# Nanobody swaps against a pyridoxamine 5'-phosphate oxidase domain protein

The nanobody covered a patch where a short helix lies beside a strand, with small and aliphatic side chains bordered by arginines and aspartates. This surface belongs to a pyridoxamine 5'-phosphate oxidase N-terminal domain-containing protein from Actinomycetes.

Target sequence: MTTNIQDKTTRQVLEAITKRSFCTLATTSAAHRPHVAGVLYQAVGSTLYVSTLRGSRKARNIAANPNVGVCIPVRRLPFGPPSSVQFQAVADILALDDEHLLRLVEDGALPAITKHGELTEPDGCFLRITPARRLNTYGVGMPLLTFLRDPLHAQGTVELSR

Starting nanobody: DVQLVESGGGLVQPGGSLRLSCAASGRIFSTSAMGWFRQAPGKEREFVVAIILNVPVPDAVSLEGRFTISRDNAKNTVYLQINSLRPEDTAVYYCASSRTLSPRYIKDARYFNYWGQGTLVTVSS

Computed backbone of the complex, before any changes:
Amino acid sequence: MTTNIQDKTTRQVLEAITKRSFCTLATTSAAHRPHVAGVLYQAVGSTLYVSTLRGSRKARNIAANPNVGVCIPVRRLPFGPPSSVQFQAVADILALDDEHLLRLVEDGALPAITKHGELTEPDGCFLRITPARRLNTYGVGMPLLTFLRDPLHAQGTVELSR
Amino acid sequence: DVQLVESGGGLVQPGGSLRLSCAASGRIFSTSAMGWFRQAPGKEREFVVAIILNVPVPDAVSLEGRFTISRDNAKNTVYLQINSLRPEDTAVYYCASSRTLSPRYIKDARYFNYWGQGTLVTVSS
Repeated sequence: MTTNIQDKTTRQVLEAITKRSFCTLATTSAAHRPHVAGVLYQAVGSTLYVSTLRGSRKARNIAANPNVGVCIPVRRLPFGPPSSVQFQAVADILALDDEHLLRLVEDGALPAITKHGELTEPDGCFLRITPARRLNTYGVGMPLLTFLRDPLHAQGTVELSR
Repeated sequence: DVQLVESGGGLVQPGGSLRLSCAASGRIFSTSAMGWFRQAPGKEREFVVAIILNVPVPDAVSLEGRFTISRDNAKNTVYLQINSLRPEDTAVYYCASSRTLSPRYIKDARYFNYWGQGTLVTVSS
């Protein structure tokens, strides 16, 4: 019973990641100063890809400290309490000629973040964001009335498979 | 494709300073991560410092801020400034280049594709 409920919630979380394209990305500098930005991403499996500039605060922060945080907003209804998926992750910086990146593009995996000249931007790079095995939820995988009646206890956790 | 030539090594007194240079040729320098490694006699090659996107990635261990990397993209050159030299800093210093910009891998010598021949730094005891 519990295992089947956890598997369903895990599937819901993975679908939320893959069906969406906006997240909040948290980075930190070498001096421990936090930075938060909204970014467009595209998922391949559970891995998120972001196009950005090499001079951006987020790219420079990741070069100094690859540990990042992600929050993906989830709307269950057009008008209702907000929900989210959030997690810690490790980020890599990919140059525009990175062979892994180019293979993903050749396979048609990243159309949403490559259709505006991102691959030819002279100051561009990509971020590859790999989630931690444990992801956190807020308001996901629970009945709406339960969420509304007890928002302080609406958090949960899912484990990605190894 | 890429050739790296270190210079600036030599014999120095304890407490002295030295600036090593690494001239790069061939490919687009600014799109590569650059690093310095060293190998003391009888020891394994160890990471000293790297630079990714003009951001230094120091060894978090005990080099005590004595090692500073910088790069000059116009000259295709990377520098290693070594201050407060100690006898245990005696080693062959290597410049290396990696096509990966991933900070979680940059401290591992296996991720560096191109290496210079090294320059010897000797600190008298």

All structures were computed, and effects on binding were scored by a model rather than measured. Numbering is sequential along each chain, without an antibody scheme.

At the start, the binder's CDR2 loop lay over the helix: Ile52 against target Ala63, Val55 against target Arg60, Ala63 and Ala64, and Leu53 among target Arg54, Ala59 and Ile93. CDR3 followed the strand. Each variant was built from and compared with the reference, the best design so far.

## Pro103 to Ile

This CDR3 variant ranked far lower than the starting design. Proline had rested on target Ala63 and Pro66, and with isoleucine the binder could not be placed reliably. The rigid ring may have held a bend that the loop needed.

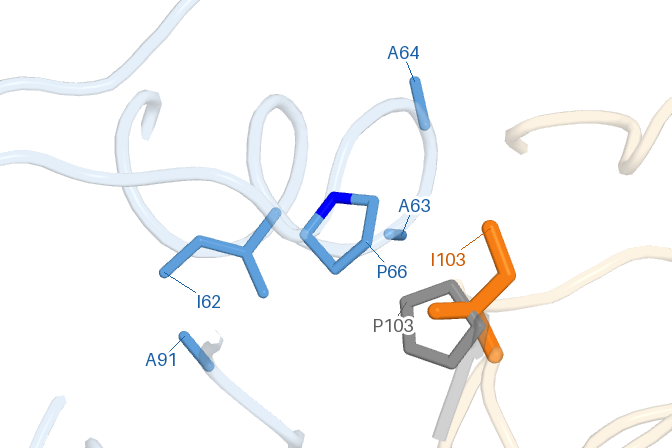
Pro103 to Ile near target Ala63 and Pro66, with the old side chain gray, the new one orange and target residues blue. Each close-up shows one of several predicted models, with close polar atoms joined by dashes; a bond that most other predictions lack is treated as absent in the text.

## Ile52 to Val, Ser102 to Asp, Tyr111 to Phe

Computed binding went down sharply. Ile52 had touched the helix, Ser102 had hydrogen-bonded to target Asp92, and Tyr111 in CDR3 had no lasting contact. No dependable structure emerged, though placing one carboxylate beside another plausibly caused repulsion.

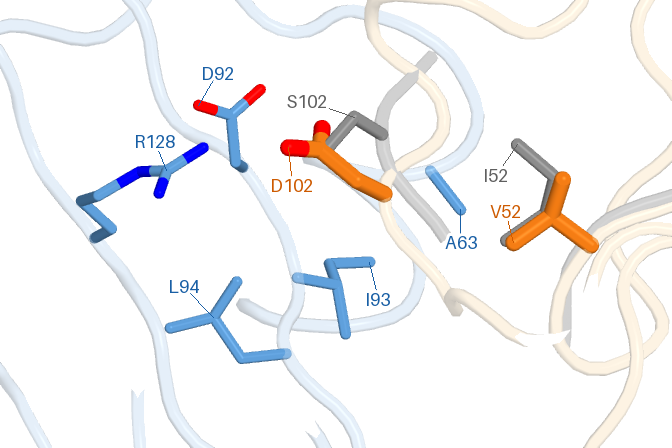
Ser102 to Asp and Ile52 to Val, overlaid on the earlier pose near target Asp92 and Ala63.

## Ser102 to Asn

Asparagine here was predicted to weaken binding greatly. Its amide could in principle replace serine's hydrogen bond to target Asp92, but the binder's placement became uncertain. The larger side chain may have fitted poorly in the loop as it then stood.

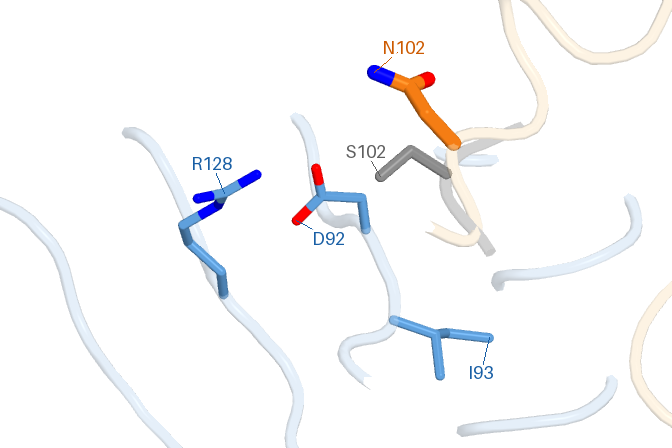
Ser102 to Asn beside target Asp92, Ile93 and Arg128.

## Ile52 to Met, Val57 to Trp, Ser102 to Tyr, Arg104 to Asn

The combination was far inferior by the score. Arg104 had lain against target Val90 and formed a salt bridge with target Asp92. That charge was removed while the other positions, facing target Ala63 and Asp92, received longer or bulkier groups. Crowding was possible, but there was no trustworthy pose to show it.

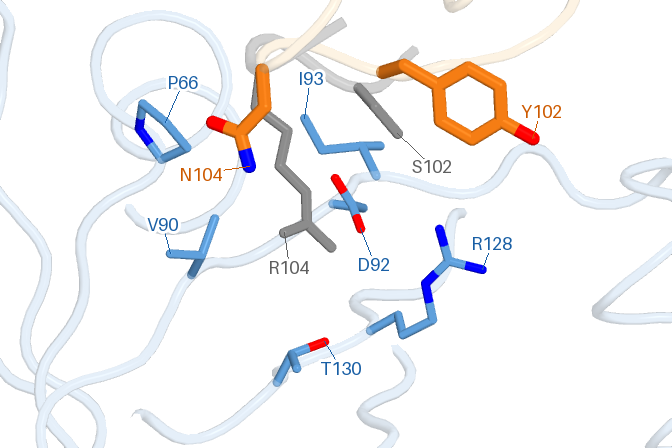
Ser102 to Tyr and Arg104 to Asn, overlaid on the earlier pose near target Val90, Asp92 and Arg128.

## Leu101 to Ile

The modelled interaction got much weaker with this isomer. Leucine had nestled against target Ile93 and Ala95, whereas the variant found no clear binding position. Since size and hydrophobicity were preserved, shape probably mattered.

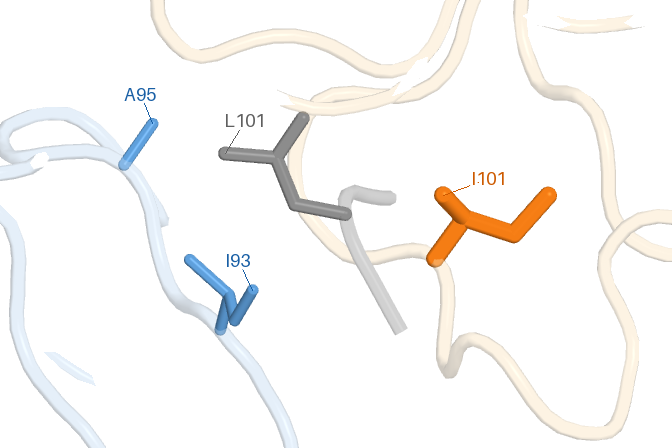
Leu101 to Ile beside target Ile93 and Ala95.

## Ile52 to Val

On its own, this swap ranked far lower. Valine is one carbon smaller and may have fallen short of target Ala63, which isoleucine had reached. The predicted complex was too uncertain to confirm this.

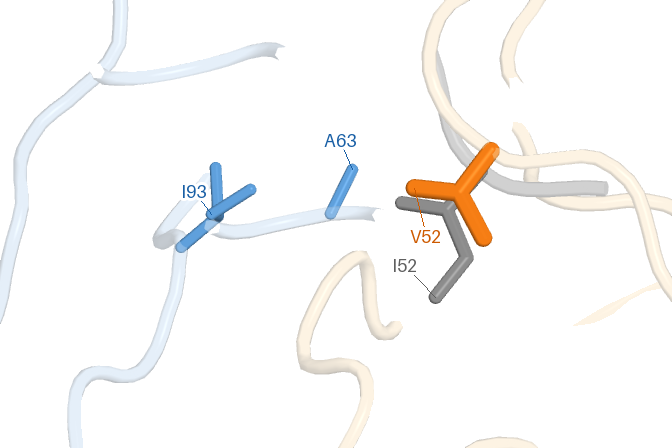
Ile52 to Val near target Ala63 and Ile93.

## Ile52 to Arg, Leu53 to Arg, Val57 to Ile

These CDR2 swaps sent computed binding steeply down. Ile52 and Leu53 had covered a largely nonpolar patch beside target Arg54, while Val57 only grazed the helix. No reliable pose remained, perhaps because the arginines buried charge close to a like charge.

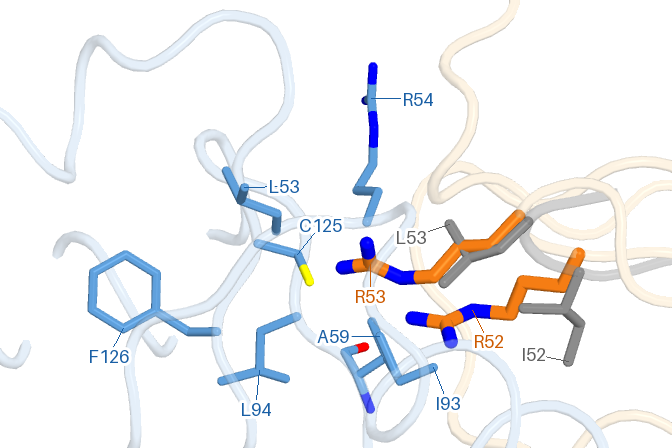
Binder Leu53 to Arg and Ile52 to Arg, overlaid on the earlier pose near target Arg54, Ala59 and Ile93.

## Phe29 to Tyr, Thr100 to Ser, Leu101 to Val, Ser102 to Asn

This variant was far superior by the score and became the reference. Where Thr100 had made no steady contact, Ser100 touched target Leu94 and hydrogen-bonded to target Asp98 and the backbone of target Ala95. Val101 kept leucine's packing on target Ile93 and added a backbone-to-backbone hydrogen bond with it. Asn102 maintained the bond to target Asp92, and in CDR1 Tyr29 gained a backbone hydrogen bond to target Arg54, as did binder Thr31. Arg104 lost its salt bridge but also its proximity to the like-charged target Arg128.

Smaller side chains at 100 and 101 may have let CDR3 settle closer to the strand, although no swap could be credited individually. Asn102 had been costly alone, so its effect apparently depended on its neighbours.

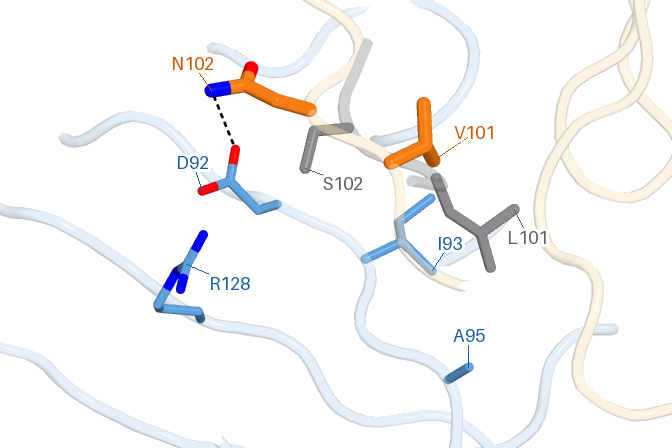
Leu101 to Val and Ser102 to Asn beside target Asp92, Ile93 and Ala95.

## Ser32 to Leu

This CDR1 swap was predicted to strengthen binding and was carried forward. Serine had only brushed the target, while leucine packed against target Arg54, Ile93, Leu94 and Ala95. Covering that mostly nonpolar surface probably outweighed the loss of binder Thr31's hydrogen bond.

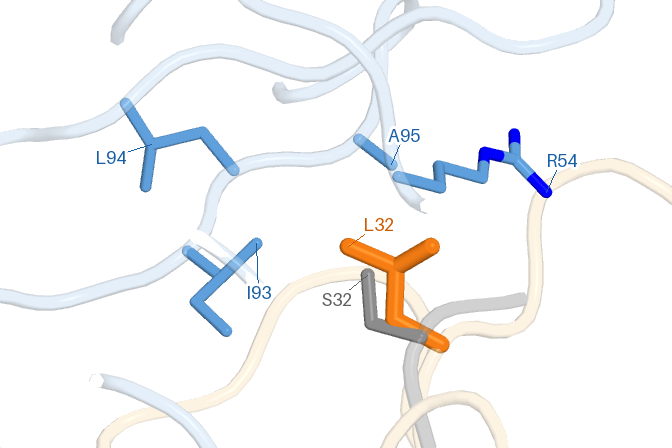
Ser32 to Leu with target Arg54, Ile93, Leu94 and Ala95.

## Ile28 to Thr, Leu32 to Asn, Ile52 to Val, Val101 to Leu

Against the new reference, the modelled interaction got much weaker. Ile28 had no stable contact, but the other swaps made a packing residue polar, shortened a helix contact and restored bulk beside target Ile93. Any of these could have contributed, and the pose was left unresolved.

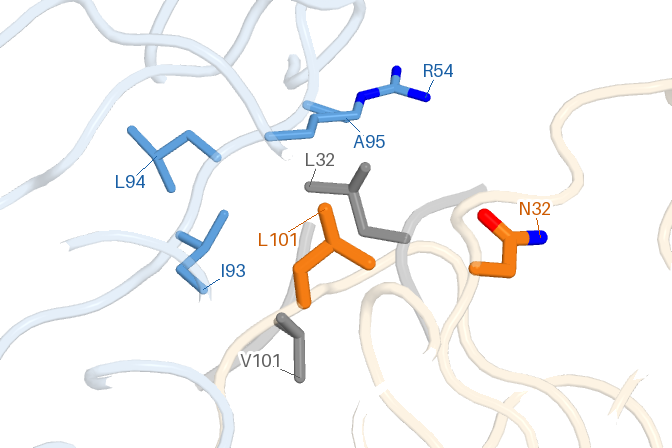
Leu32 to Asn and Val101 to Leu near target Ile93, Leu94 and Ala95.

## Tyr29 to Ile, Leu53 to Tyr, Arg99 to Glu

The variant ranked far lower. The binder shifted to a different pose, with Tyr53 against target Leu102, Val105 and Glu106 instead of leucine's partners, target Arg54 and Ala59. Position 29 lost its hydrogen bond, and Glu99 found no steady partner. The aromatic ring may have been too large for the original site.

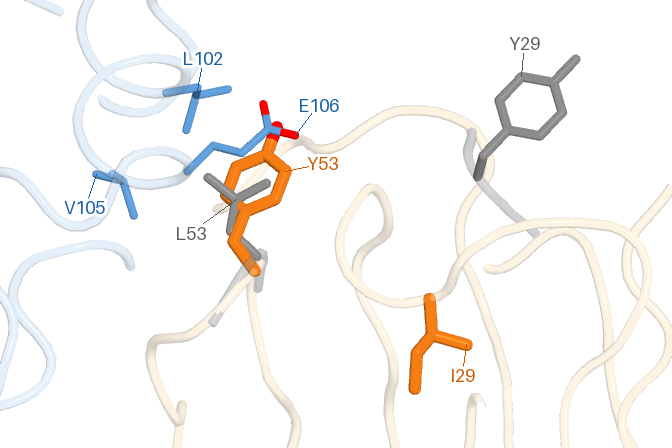
Leu53 to Tyr and Tyr29 to Ile, with the old binder overlaid on the new pose near target Leu102, Val105 and Glu106.

## Arg99 to Asn

Computed binding went down a long way with this CDR3 swap. Arginine had only skimmed target Ala95 and Asp97. Asparagine gained a backbone-to-backbone hydrogen bond with target Ala95, but binder Ser100 lost its own bond to that residue and Pro103 left target Ile62. The exchange may have been unfavorable, as may losing positive charge near an acidic loop.

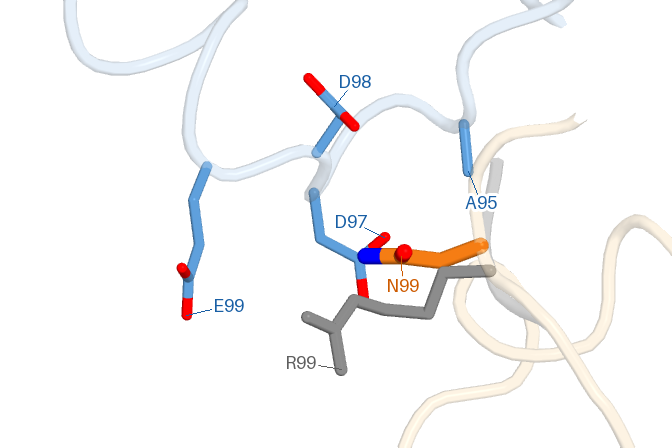
Arg99 to Asn near target Ala95, Asp97 and Asp98.

## Asn54 to Ser, Val57 to Ile, Ser98 to Met

Together these ranked higher, and all entered the reference. None of the old residues had made steady contact. In CDR2, Ser54 now lightly touched target Arg60 and Ile57 grazed target Ala63 and Ala64, while Met98 in CDR3 had no regular partner. Such faint contacts did not explain the gain.

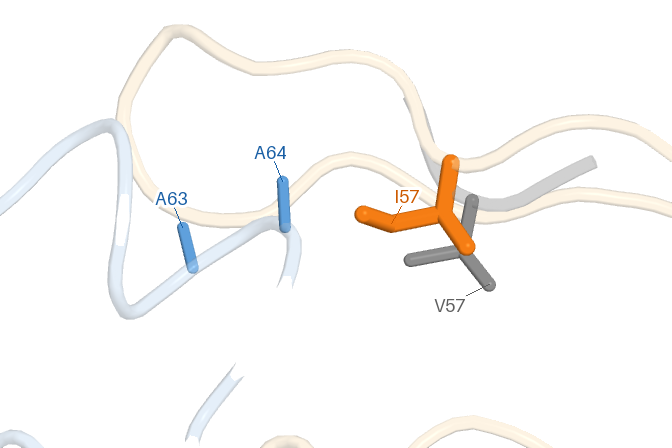
Val57 to Ile near target Ala63 and Ala64.

## Ser54 to Thr, Ser100 to Asp, Pro103 to Ile

This set was predicted to weaken binding severely. It gave no credible pose, having repeated the costly proline swap and put a carboxylate where serine had bonded to target Asp98. Either seemed a likelier cause than the peripheral change at 54.

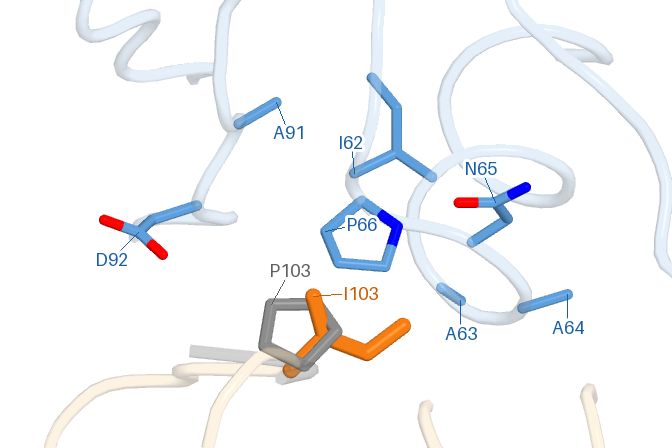
Pro103 to Ile, overlaid on the earlier pose near target Ile62, Ala63 and Pro66.

## Ile52 to Glu, Ser100 to Leu, Asn102 to Lys, Arg104 to Met

By the score, this variant was greatly inferior. It put charge at the contact with target Ala63, removed Ser100's hydroxyl and replaced the partners of target Asp92 and Val90. The binder could not be docked convincingly, and the effects could not be separated.

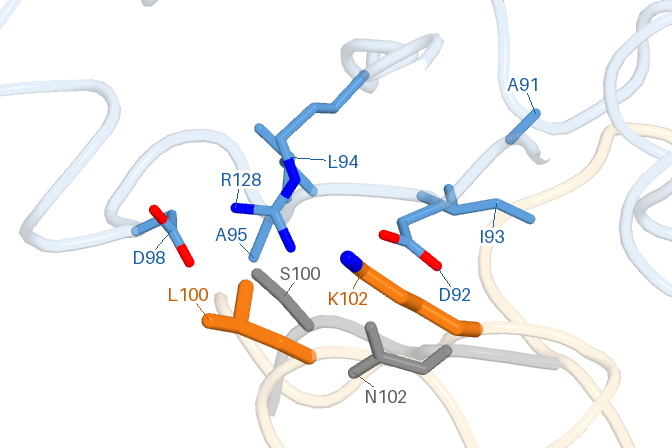
Ser100 to Leu and Asn102 to Lys, overlaid on the earlier pose near target Asp92, Leu94 and Asp98.

## Tyr29 to Ile, Ser30 to Asn, Leu32 to Gly, Ser54 to Thr

The modelled interaction got weaker. Glycine gave up leucine's packing on target Ile93, Leu94 and Ala95, and binder Val101 stopped packing against target Ile93. Positions 29 and 30 lost only marginal contacts and Thr54 still brushed target Arg60, so the uncovered strand was a plausible cause.

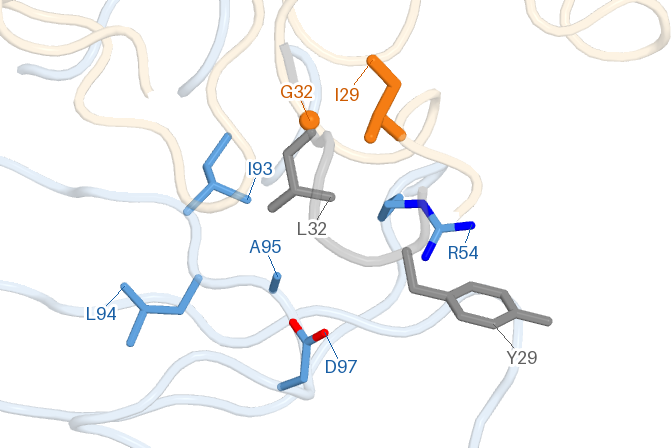
Leu32 to Gly and Tyr29 to Ile near target Arg54, Ile93, Leu94 and Ala95.

## Leu32 to Phe, Leu53 to Ile, Ser100 to Asp, Pro103 to Asn

Computed binding went down heavily. Both packing leucines changed shape, an acid replaced the partner of target Asp98, and the proline ring against target Ile62, Ala63 and Pro66 was removed. With no well-defined pose, the cause stayed open.

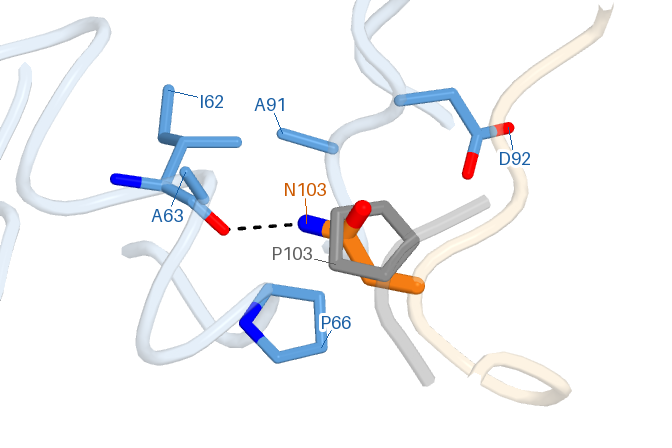
Pro103 to Asn near target Ile62, Ala63 and Pro66.

## Val101 to Ile

Isoleucine ranked far lower than valine. It kept the backbone hydrogen bond and packing with target Ile93, but binder Leu32 lost its packing on target Ile93 and Leu94, and Ser100 lost its bond to target Ala95. The extra carbon seemed to displace its neighbours, at a cost that Tyr29's new contact with target Asp97 did not offset.

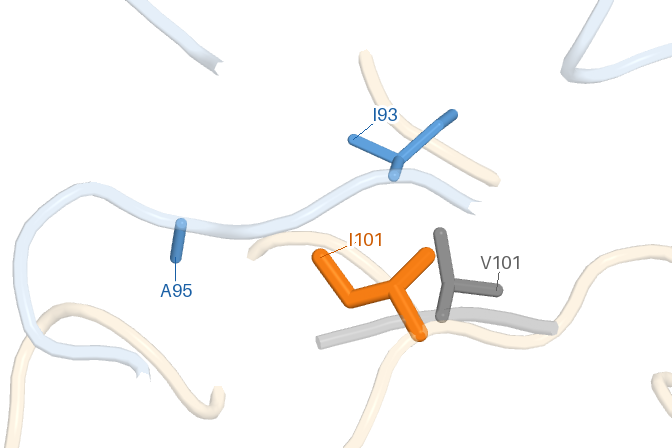
Val101 to Ile beside target Ile93 and Ala95.

## The final design and what the predictions favored

The best design carried Phe29 to Tyr, Ser32 to Leu, Asn54 to Ser, Val57 to Ile, Ser98 to Met, Thr100 to Ser, Leu101 to Val and Ser102 to Asn. It ranked far higher than the start, with a confidently predicted interface.

Final sequence: DVQLVESGGGLVQPGGSLRLSCAASGRIYSTLAMGWFRQAPGKEREFVVAIILSVPIPDAVSLEGRFTISRDNAKNTVYLQINSLRPEDTAVYYCASMRSVNPRYIKDARYFNYWGQGTLVTVSS

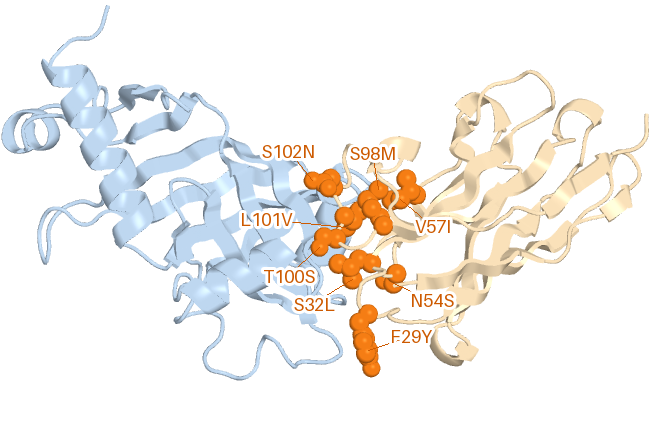
The final complex, with the target pale blue, the binder pale orange and side chains that differ from the start as orange spheres.

Along the target's strand, the predictions favored compact CDR3 residues: a small hydroxyl at 100 for target Ala95 and Asp98, valine at 101 with its backbone paired to target Ile93, and a neutral hydrogen-bonding group at 102 for target Asp92. Leucine at 32 added nonpolar cover, and Arg104 lay against target Val90. Over the helix, the preferred design retained aliphatic Ile52, Leu53 and Val55, together with rigid Pro103.

Single swaps argued against valine at 52, asparagine at 99 and isoleucine at 101 or 103. Combined swaps suggested, less directly, avoiding charge at 52 and 53, an aromatic ring at 53, and acids facing the target's aspartates. Even one carbon could greatly alter predicted binding, and a swap that ranked poorly alone could still belong in a higher-ranking combination.